Designing a minibinder against a PadR-like transcriptional regulator from Acidilobus

Target sequence: MLDMKGGLLRGLATFMILAELAERPKCGYEIGKDISQKVGGKLPPGYVYVMLSMLEKKGLVESSPIGERKKEYRITEKGIDFLIEHEQHIDKVIALLREVEGVARSLRYSRLQKSGGLREGEPSQS

Starting binder: MRKLSEKELEKIFTNPENELAKLAKNLGPEELKKVIKQIIKKVKKSDLSPFEKFMILLNLLDFAIFEEDVFPEVLDALEEVLKKAA

Predicted structure:
Amino acid sequence: MLDMKGGLLRGLATFMILAELAERPKCGYEIGKDISQKVGGKLPPGYVYVMLSMLEKKGLVESSPIGERKKEYRITEKGIDFLIEHEQHIDKVIALLREVEGVARSLRYSRLQKSGGLREGEPSQS
Amino acid sequence: MRKLSEKELEKIFTNPENELAKLAKNLGPEELKKVIKQIIKKVKKSDLSPFEKFMILLNLLDFAIFEEDVFPEVLDALEEVLKKAA
């Protein structure tokens, strides 16, 4: 069965992580916490570290030690350029998500009318 | 060329976040591009609902965004799925 609950947050994690690091350097825990606070959802910590590893391999972020087993991440100039270059693509994704919201709202309204939110009992036989 | 098996596609369709992360970790950029294109093609042909298709394609964005050649294809596929749902 398809897991639909985490897909939206995970599909946008690249943009959200880069945006968080554009504010200031952060450790992975801080990144996950700040994203969760802003969107009201939870991004799994393991996914954050996978994405950070990929971003680092691409040169969009870099890390440095800040303790014995803790890393601080920062956005690079290439990462900033990436965010700027993809601004229009982010707008497109937002527009598509607005369309999904509209479809879901329409379907929910149709169900409420069929279920008889004002009428009790079965919609089949009277 | 890396060709996804039916079992691999089933896993991707049911748990895309974990399976895509595994592929991205283990594949080079060229192979990842080809795999992403395969996933788009298979999703389009599938019997999945429009919302299921949308969610799988949305998960691809985190991996496609690094690959200029395929990112527009994912966006186009997302739009196409929504048009069919309307």

All structures and binding outcomes described here come from computational prediction, and none has been measured.

Step 1. Problem: The starting binder has no reliable modelled position on the target, so its residues have no known contacts. What does F71Y/A86H, in helix 5 and at the C-terminus, do for it? Solution: The ranking hardly moves. Adding a hydroxyl and an imidazole leaves the placement uncertain, and the starting design remains the current lead.

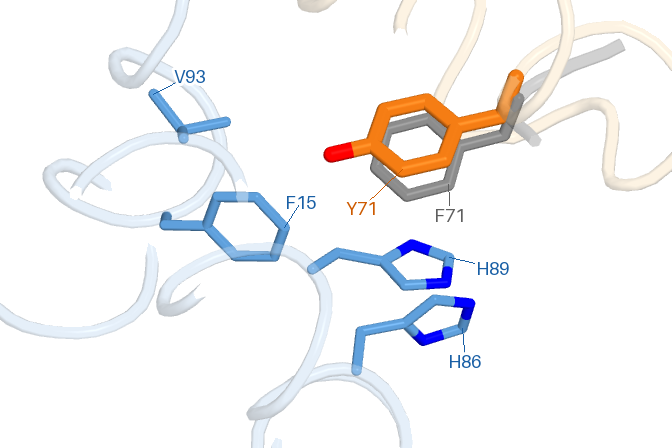
F71Y near target Phe15, His86, His89 and Val93, with the old side chain gray, the new one orange and target residues blue. In every panel, a dashed line is a polar contact in that particular model; the text counts only contacts that most of the models share.

Step 2. Problem: Binder Ile65 lies in helix 4, Phe66 in the following loop and Phe71 in helix 5. How does I65L/F66Y/F71L fare? Solution: It ranks lower. The trio stays largely hydrophobic while changing shape, but without a dependable pose the loss cannot be traced to any contact.

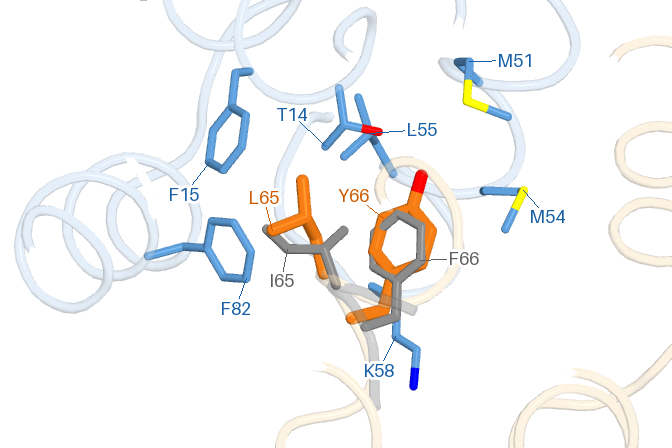
I65L and F66Y with target Thr14, Phe15, Met54 and Phe82 among the residues drawn.

Step 3. Problem: E52I/N59R/E67Q removes two negative charges and adds a positive one along helix 4 and the next loop. What follows from this shift? Solution: The design comes out behind in the prediction. Its position is still unsettled, so we cannot tell whether charge or shape is responsible.

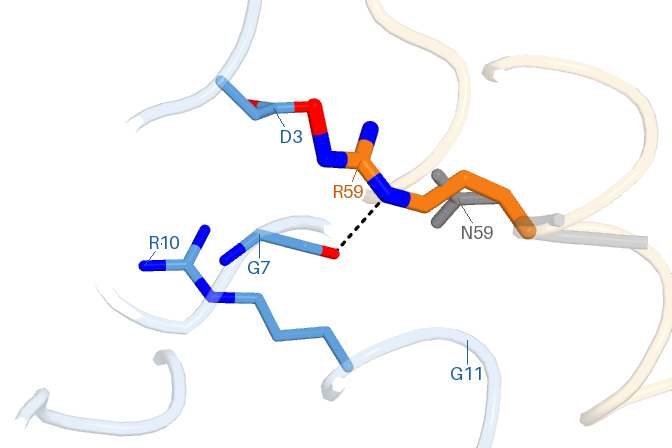
N59R beside target Asp3, Gly7, Arg10 and Gly11.

Step 4. Problem: What happens with F63Y/I65V/F66Y, which gives two binder rings hydroxyls and shortens the isoleucine between them? Solution: Predicted binding is weaker, again without a trustworthy pose. This stretch may prefer its original nonpolar side chains, though the substitutions are not tested separately.

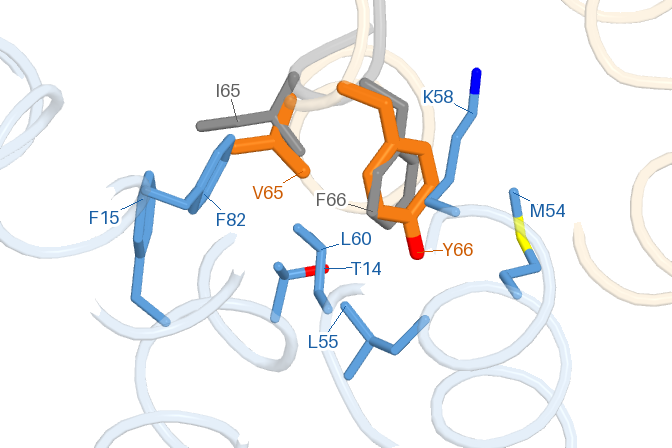
I65V and F66Y near target Thr14, Phe15, Leu55, Lys58 and Phe82.

Step 5. Problem: Does M1S, which puts a small polar residue at the binder's N-terminus, matter? Solution: The prediction is essentially unchanged. Ser1 makes no consistent contact with the target, which probably explains the indifference.

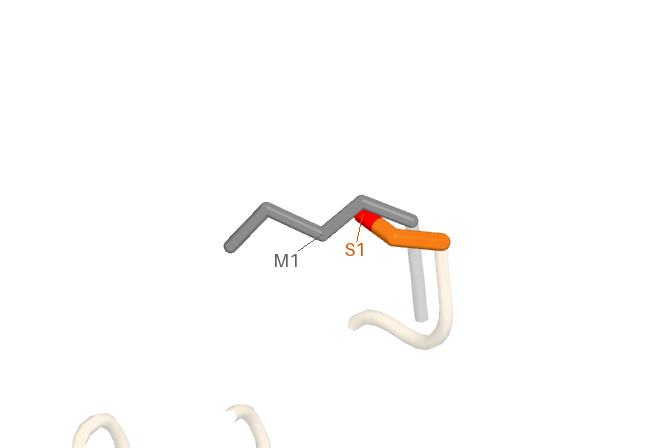
M1S, with no target residue close enough to be drawn.

Step 6. Problem: F51L/N59Y/F66R removes rings at binder positions 51 and 66 and adds one at 59, midway along helix 4. How does this compare with the current lead? Solution: It is expected to be a weaker binder. Arginine is a drastic replacement for phenylalanine, but no convincing pose emerges to assign the blame.

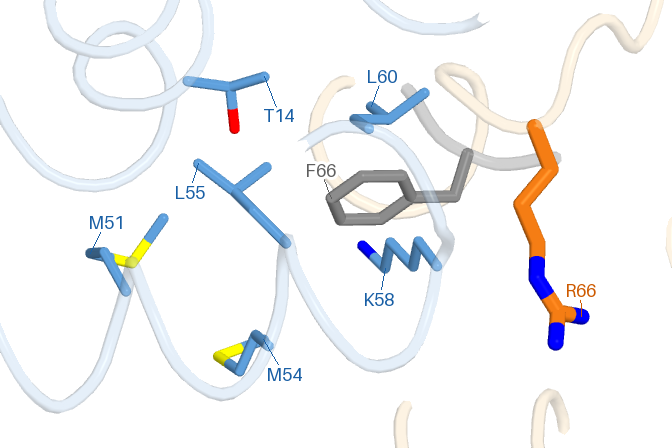
F66R with target Met51, Met54, Leu55, Lys58 and Leu60 nearby.

Step 7. Problem: What is the effect of K25E, a charge reversal in the binder's helix 2? Solution: It ranks about level with the current lead and is set aside. On its own, the reversal does not settle where the binder sits.

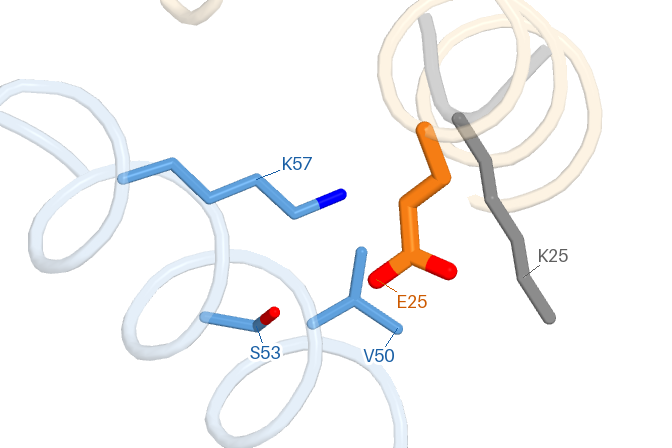
K25E next to target Val50, Ser53 and Lys57.

Step 8. Problem: F51H/L82R replaces a hydrophobic residue with a polar one in each of helices 4 and 5. Which way does the prediction go? Solution: The design ranks lower and remains poorly placed. Losing nonpolar surface could hurt either docking or the binder's own fold.

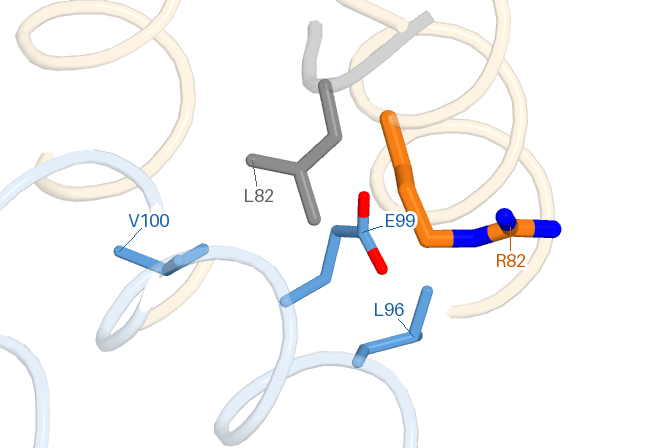
L82R alongside target Leu96, Glu99 and Val100.

Step 9. Problem: What about E79I alone, exchanging an acid in helix 5 for a branched hydrocarbon? Solution: The modelled interaction gets weaker. This single substitution shows that Glu79 is preferred to isoleucine here, although there is no firm pose to reveal why.

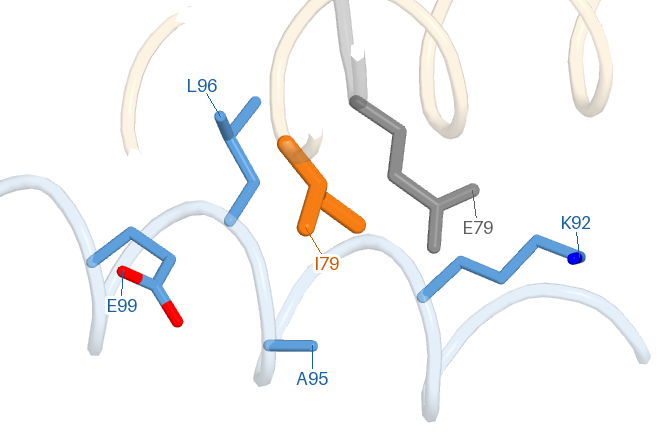
E79I near target Lys92, Ala95, Leu96 and Glu99.

Step 10. Problem: How does E79F/L82K do, with a ring and a positive charge about a turn apart on helix 5? Solution: It comes out behind in the prediction, its placement unresolved. That fits a preference for glutamate at 79, though Lys82 may contribute too.

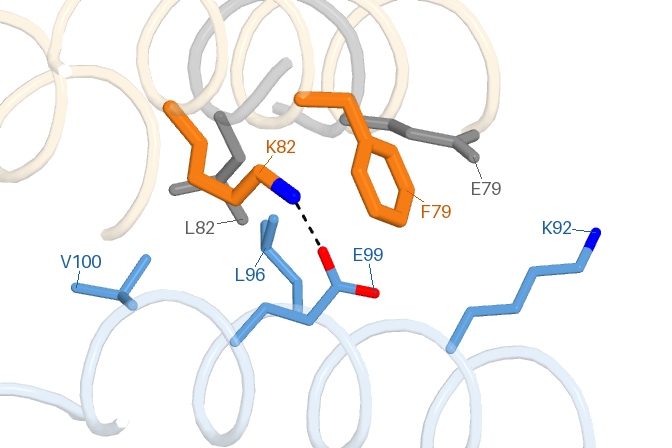
E79F and L82K facing target Lys92, Leu96, Glu99 and Val100.

Step 11. Problem: The current lead is still the starting design, with no assignable contacts. What does K25E/F71Y/P72K bring? Solution: Predicted binding is stronger, a defined pose appears, and this becomes the current lead. Binder Glu25 rests against target Val50 and binder Tyr71 against target His89, while Lys72 has no lasting partner. K25E and F71Y each appeared earlier without a gain, so removing a proline, which cannot donate a backbone hydrogen bond, may help by steadying helix 5. P72K is never tested alone, however, and the credit belongs to the combination.

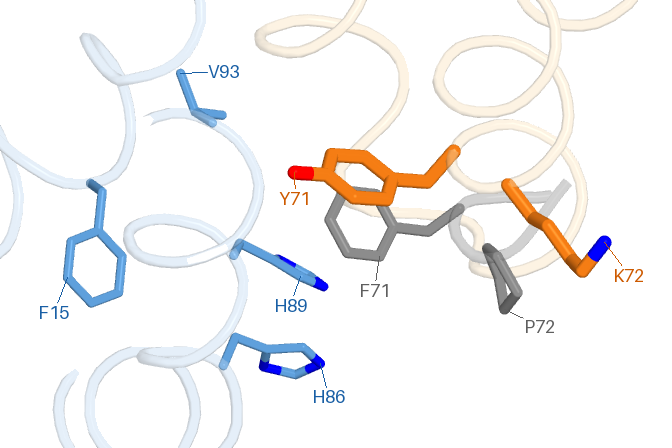
F71Y and P72K with target Phe15, His86, His89 and Val93.

Step 12. Problem: In helix 4, binder Phe54 nestles against target Leu96, Leu97 and Val100. Binder Asp62 touches target Arg10, Gly11, Ala13 and Met51, and hydrogen-bonds to Tyr47 and the backbone of Ala13 and Thr14. What does F54Y/D62A do? Solution: The design ranks far lower and loses its defined pose. Alanine cannot replace a carboxylate that accepts hydrogen bonds from the target's backbone, and tyrosine brings a hydroxyl to a greasy patch. Either could account for the drop.

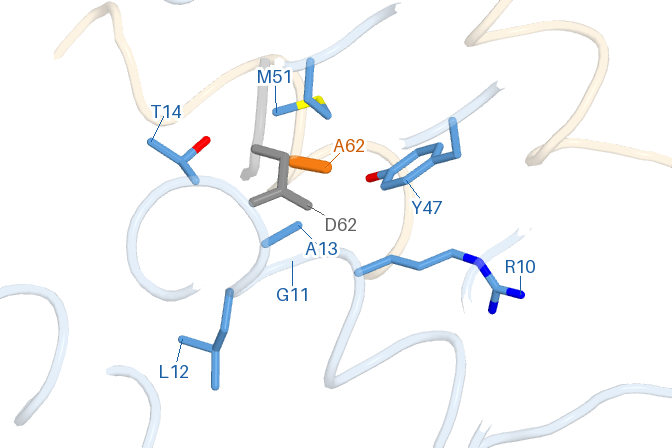
D62A among target Arg10, Gly11, Ala13, Thr14, Tyr47 and Met51.

Step 13. Problem: Binder Glu25 contacts target Val50, and binder Leu82 lies against target Leu96 and Glu99. How does E25Q/L82Y change things? Solution: The modelled interaction gets weaker. Gln25 only grazes target Val50 and Lys57, while Tyr82 meets Glu99 and Val100. Binder Glu79 picks up target Leu96, and binder Asn59 loses its hydrogen bond to target Tyr47. The larger ring may fit poorly between the helices, or the lost charge at 25 may matter.

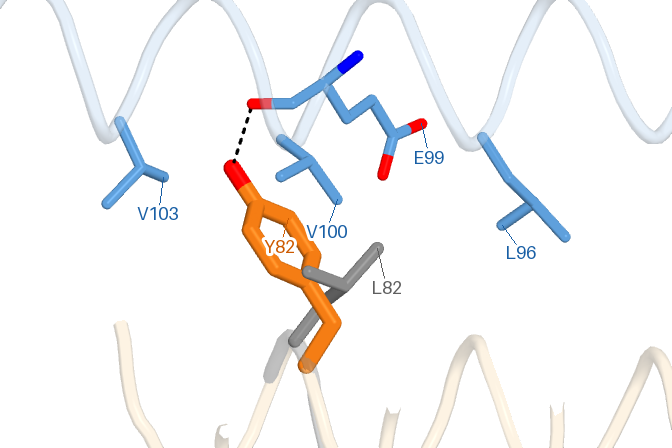
L82Y against target Leu96, Glu99, Val100 and Val103.

Step 14. Problem: In helix 2, binder Asn18 has no regular partner and Ala21 touches target Val50. What comes of N18H/A21I? Solution: The prediction stays about the same, so the current lead is kept. His18 makes no consistent contact, while Ile21 reaches both Tyr47 and Val50 on the target. Binder Asp62 gains a hydrogen bond to target Thr14, and binder Asn59 loses its bond to Tyr47. These changes may simply offset one another.

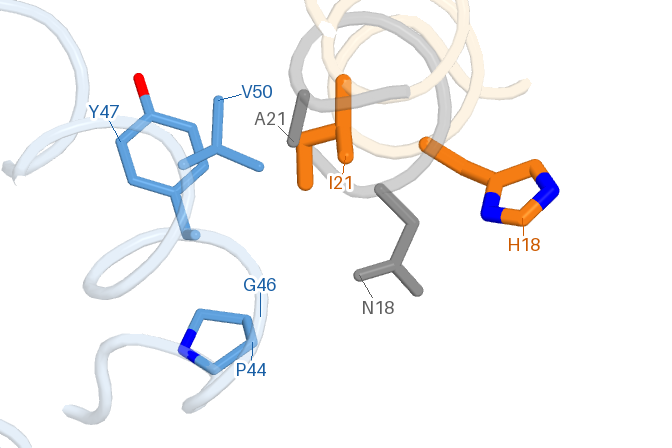
N18H and A21I near target Pro44, Gly46, Tyr47 and Val50.

Step 15. Problem: Binder Phe54 covers target Leu96, Leu97 and Val100, and binder Tyr71 leans on target His89. What is the result of F54I/Y71H, which shrinks both? Solution: It is expected to be a weaker binder, and its placement becomes uncertain. Together with step 12, this hints that position 54 suits a large ring without a polar group, but both steps carry a second substitution that could be responsible.

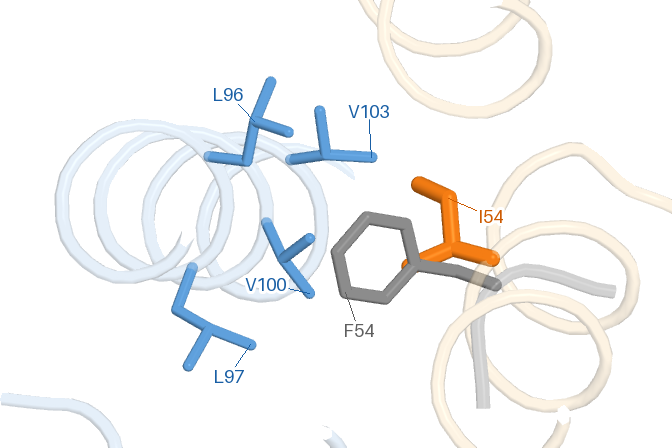
F54I beside target Leu96, Leu97, Val100 and Val103.

Step 16. Problem: Binder Ala85, at the end of helix 5, makes no sustained contact with the target. Does A85M make a difference? Solution: It ranks higher and becomes the current lead. Met85 reaches target Val103, and since nothing else is substituted, the gain belongs to it. The long, flexible side chain probably buries nonpolar surface that alanine leaves uncovered.

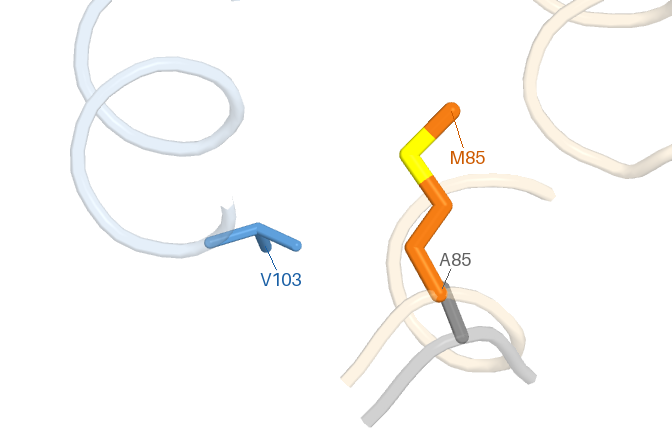
A85M with target Val103.

Step 17. Problem: Binder Met55 in helix 4 sits on target Gly7 and Leu8, and binder Leu82 now touches target Leu96, Glu99 and Val100. How does M55N/L82V compare? Solution: It comes out ahead in the prediction and takes over as the current lead. Asn55 just brushes target Arg10, and Val82 keeps only Glu99. Elsewhere, binder Phe51 trades target Met4 for Leu107, binder Glu79 gains Leu96 and binder Met85 gains Val100. Binder Leu58 loses target Leu8, and the hydrogen bond from binder Asn59 to Tyr47 goes. Smaller side chains may let the binder settle along the target helix carrying Leu96 to Leu107, though neither substitution is isolated.

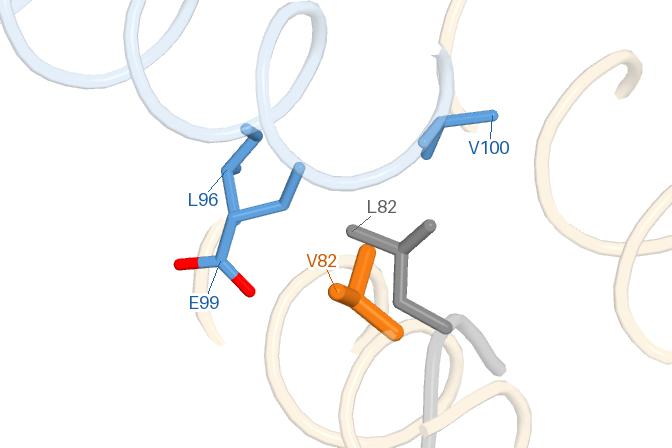
L82V opposite target Leu96, Glu99 and Val100.

Step 18. Problem: Binder Asn18 lightly touches target Pro44, while binder Phe63 in helix 4 lies against target Tyr47, Met51 and Met54. What does N18Y/F63I do? Solution: Predicted binding is much weaker. Tyr18 finds target Val50, but Ile63 retains only a faint touch on Met54. Binder Phe51 loses target Leu107, and binder Glu79 loses its packing and salt bridge with target Lys92. New contacts from binder Glu25, Ile65 and Val82 to target Ser53, His89 and Val100, respectively, do not compensate. Isoleucine likely cannot fill the ring's space, although Tyr18 may also push the binder out of position.

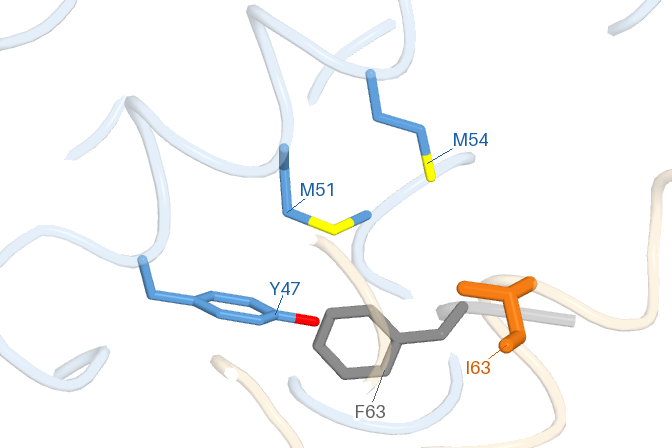
F63I near target Tyr47, Met51 and Met54.

Step 19. Problem: Binder Ala21 now only skims target Val50, and the terminal Ala86 has no stable contact. What happens with A21V/A86H? Solution: The modelled interaction gets stronger, and both substitutions are kept. Val21 fits against target Tyr47 and Val50, His86 grazes target Glu99 and Val103, and binder Phe63 lets go of target Met54. Valine plausibly fills a small hydrophobic gap. Yet Ile21 reached the same residues in step 14 with no net gain, so the contacts alone do not explain the result, and His86 may share the credit.

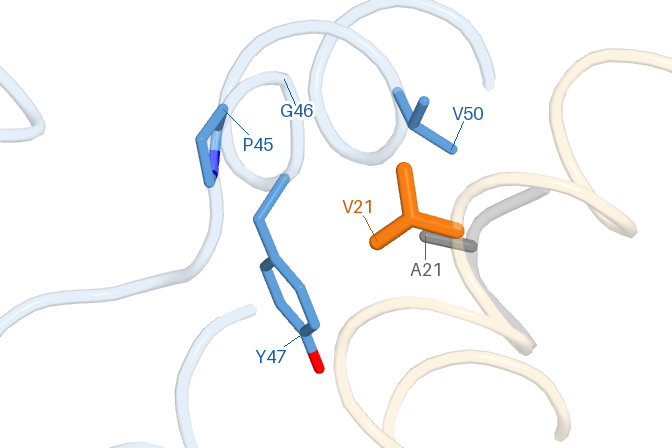
A21V with target Pro45, Gly46, Tyr47 and Val50.

The design from step 19 is the best overall. It carries A21V/K25E/M55N/F71Y/P72K/L82V/A85M/A86H, ranks far higher than the start and has a confidently predicted interface.

Final binder: MRKLSEKELEKIFTNPENELVKLAENLGPEELKKVIKQIIKKVKKSDLSPFEKFNILLNLLDFAIFEEDVYKEVLDALEEVVKKMH

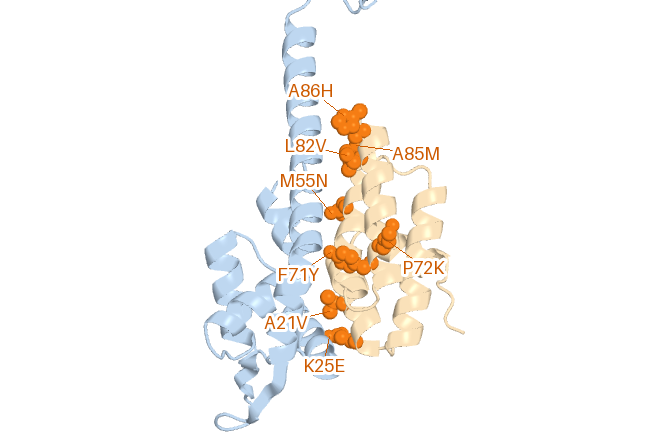
The whole final complex, with the target pale blue, the binder pale orange and side chains that differ from the start as orange spheres.

For this target, the predictions favor a largely hydrophobic helix 4 around a polar anchor. That anchor is binder Asp62, whose carboxylate hydrogen-bonds to target Thr14, Tyr47 and the backbone of Ala13 and Thr14. Phenylalanines suit the broad nonpolar patches: binder Phe51 on target Val100, Ala104 and Leu107; Phe54 on Leu2, Leu96, Leu97 and Val100; Phe63 on Tyr47 and Met51; and, in the next loop, Phe66 on Met54, Leu55, Lys58, Leu60 and Phe82. Aliphatic side chains fill in between, with binder Leu58 and Leu61 over target Gly11 and binder Ile65 against target Thr14, Phe15 and Phe82.

Along helix 5, the favored design has Tyr71 on target His89, an acid at 79 to pair with target Lys92, a compact valine at 82, and a long nonpolar residue at 85 to reach target Val100 and Val103. Binder Glu68 adds a hydrogen bond to target His86. In helix 2, Val21 and Glu25 cover target Val50, and Glu17 forms a salt bridge with target Arg10.

The predictions argue against replacing those phenylalanines or Asp62, making position 79 hydrophobic, or putting a bulky or positively charged residue at 82. Most of these warnings come from combined substitutions, some in designs with no reliable pose. The cleanest evidence is for methionine over alanine at 85 and glutamate over isoleucine at 79.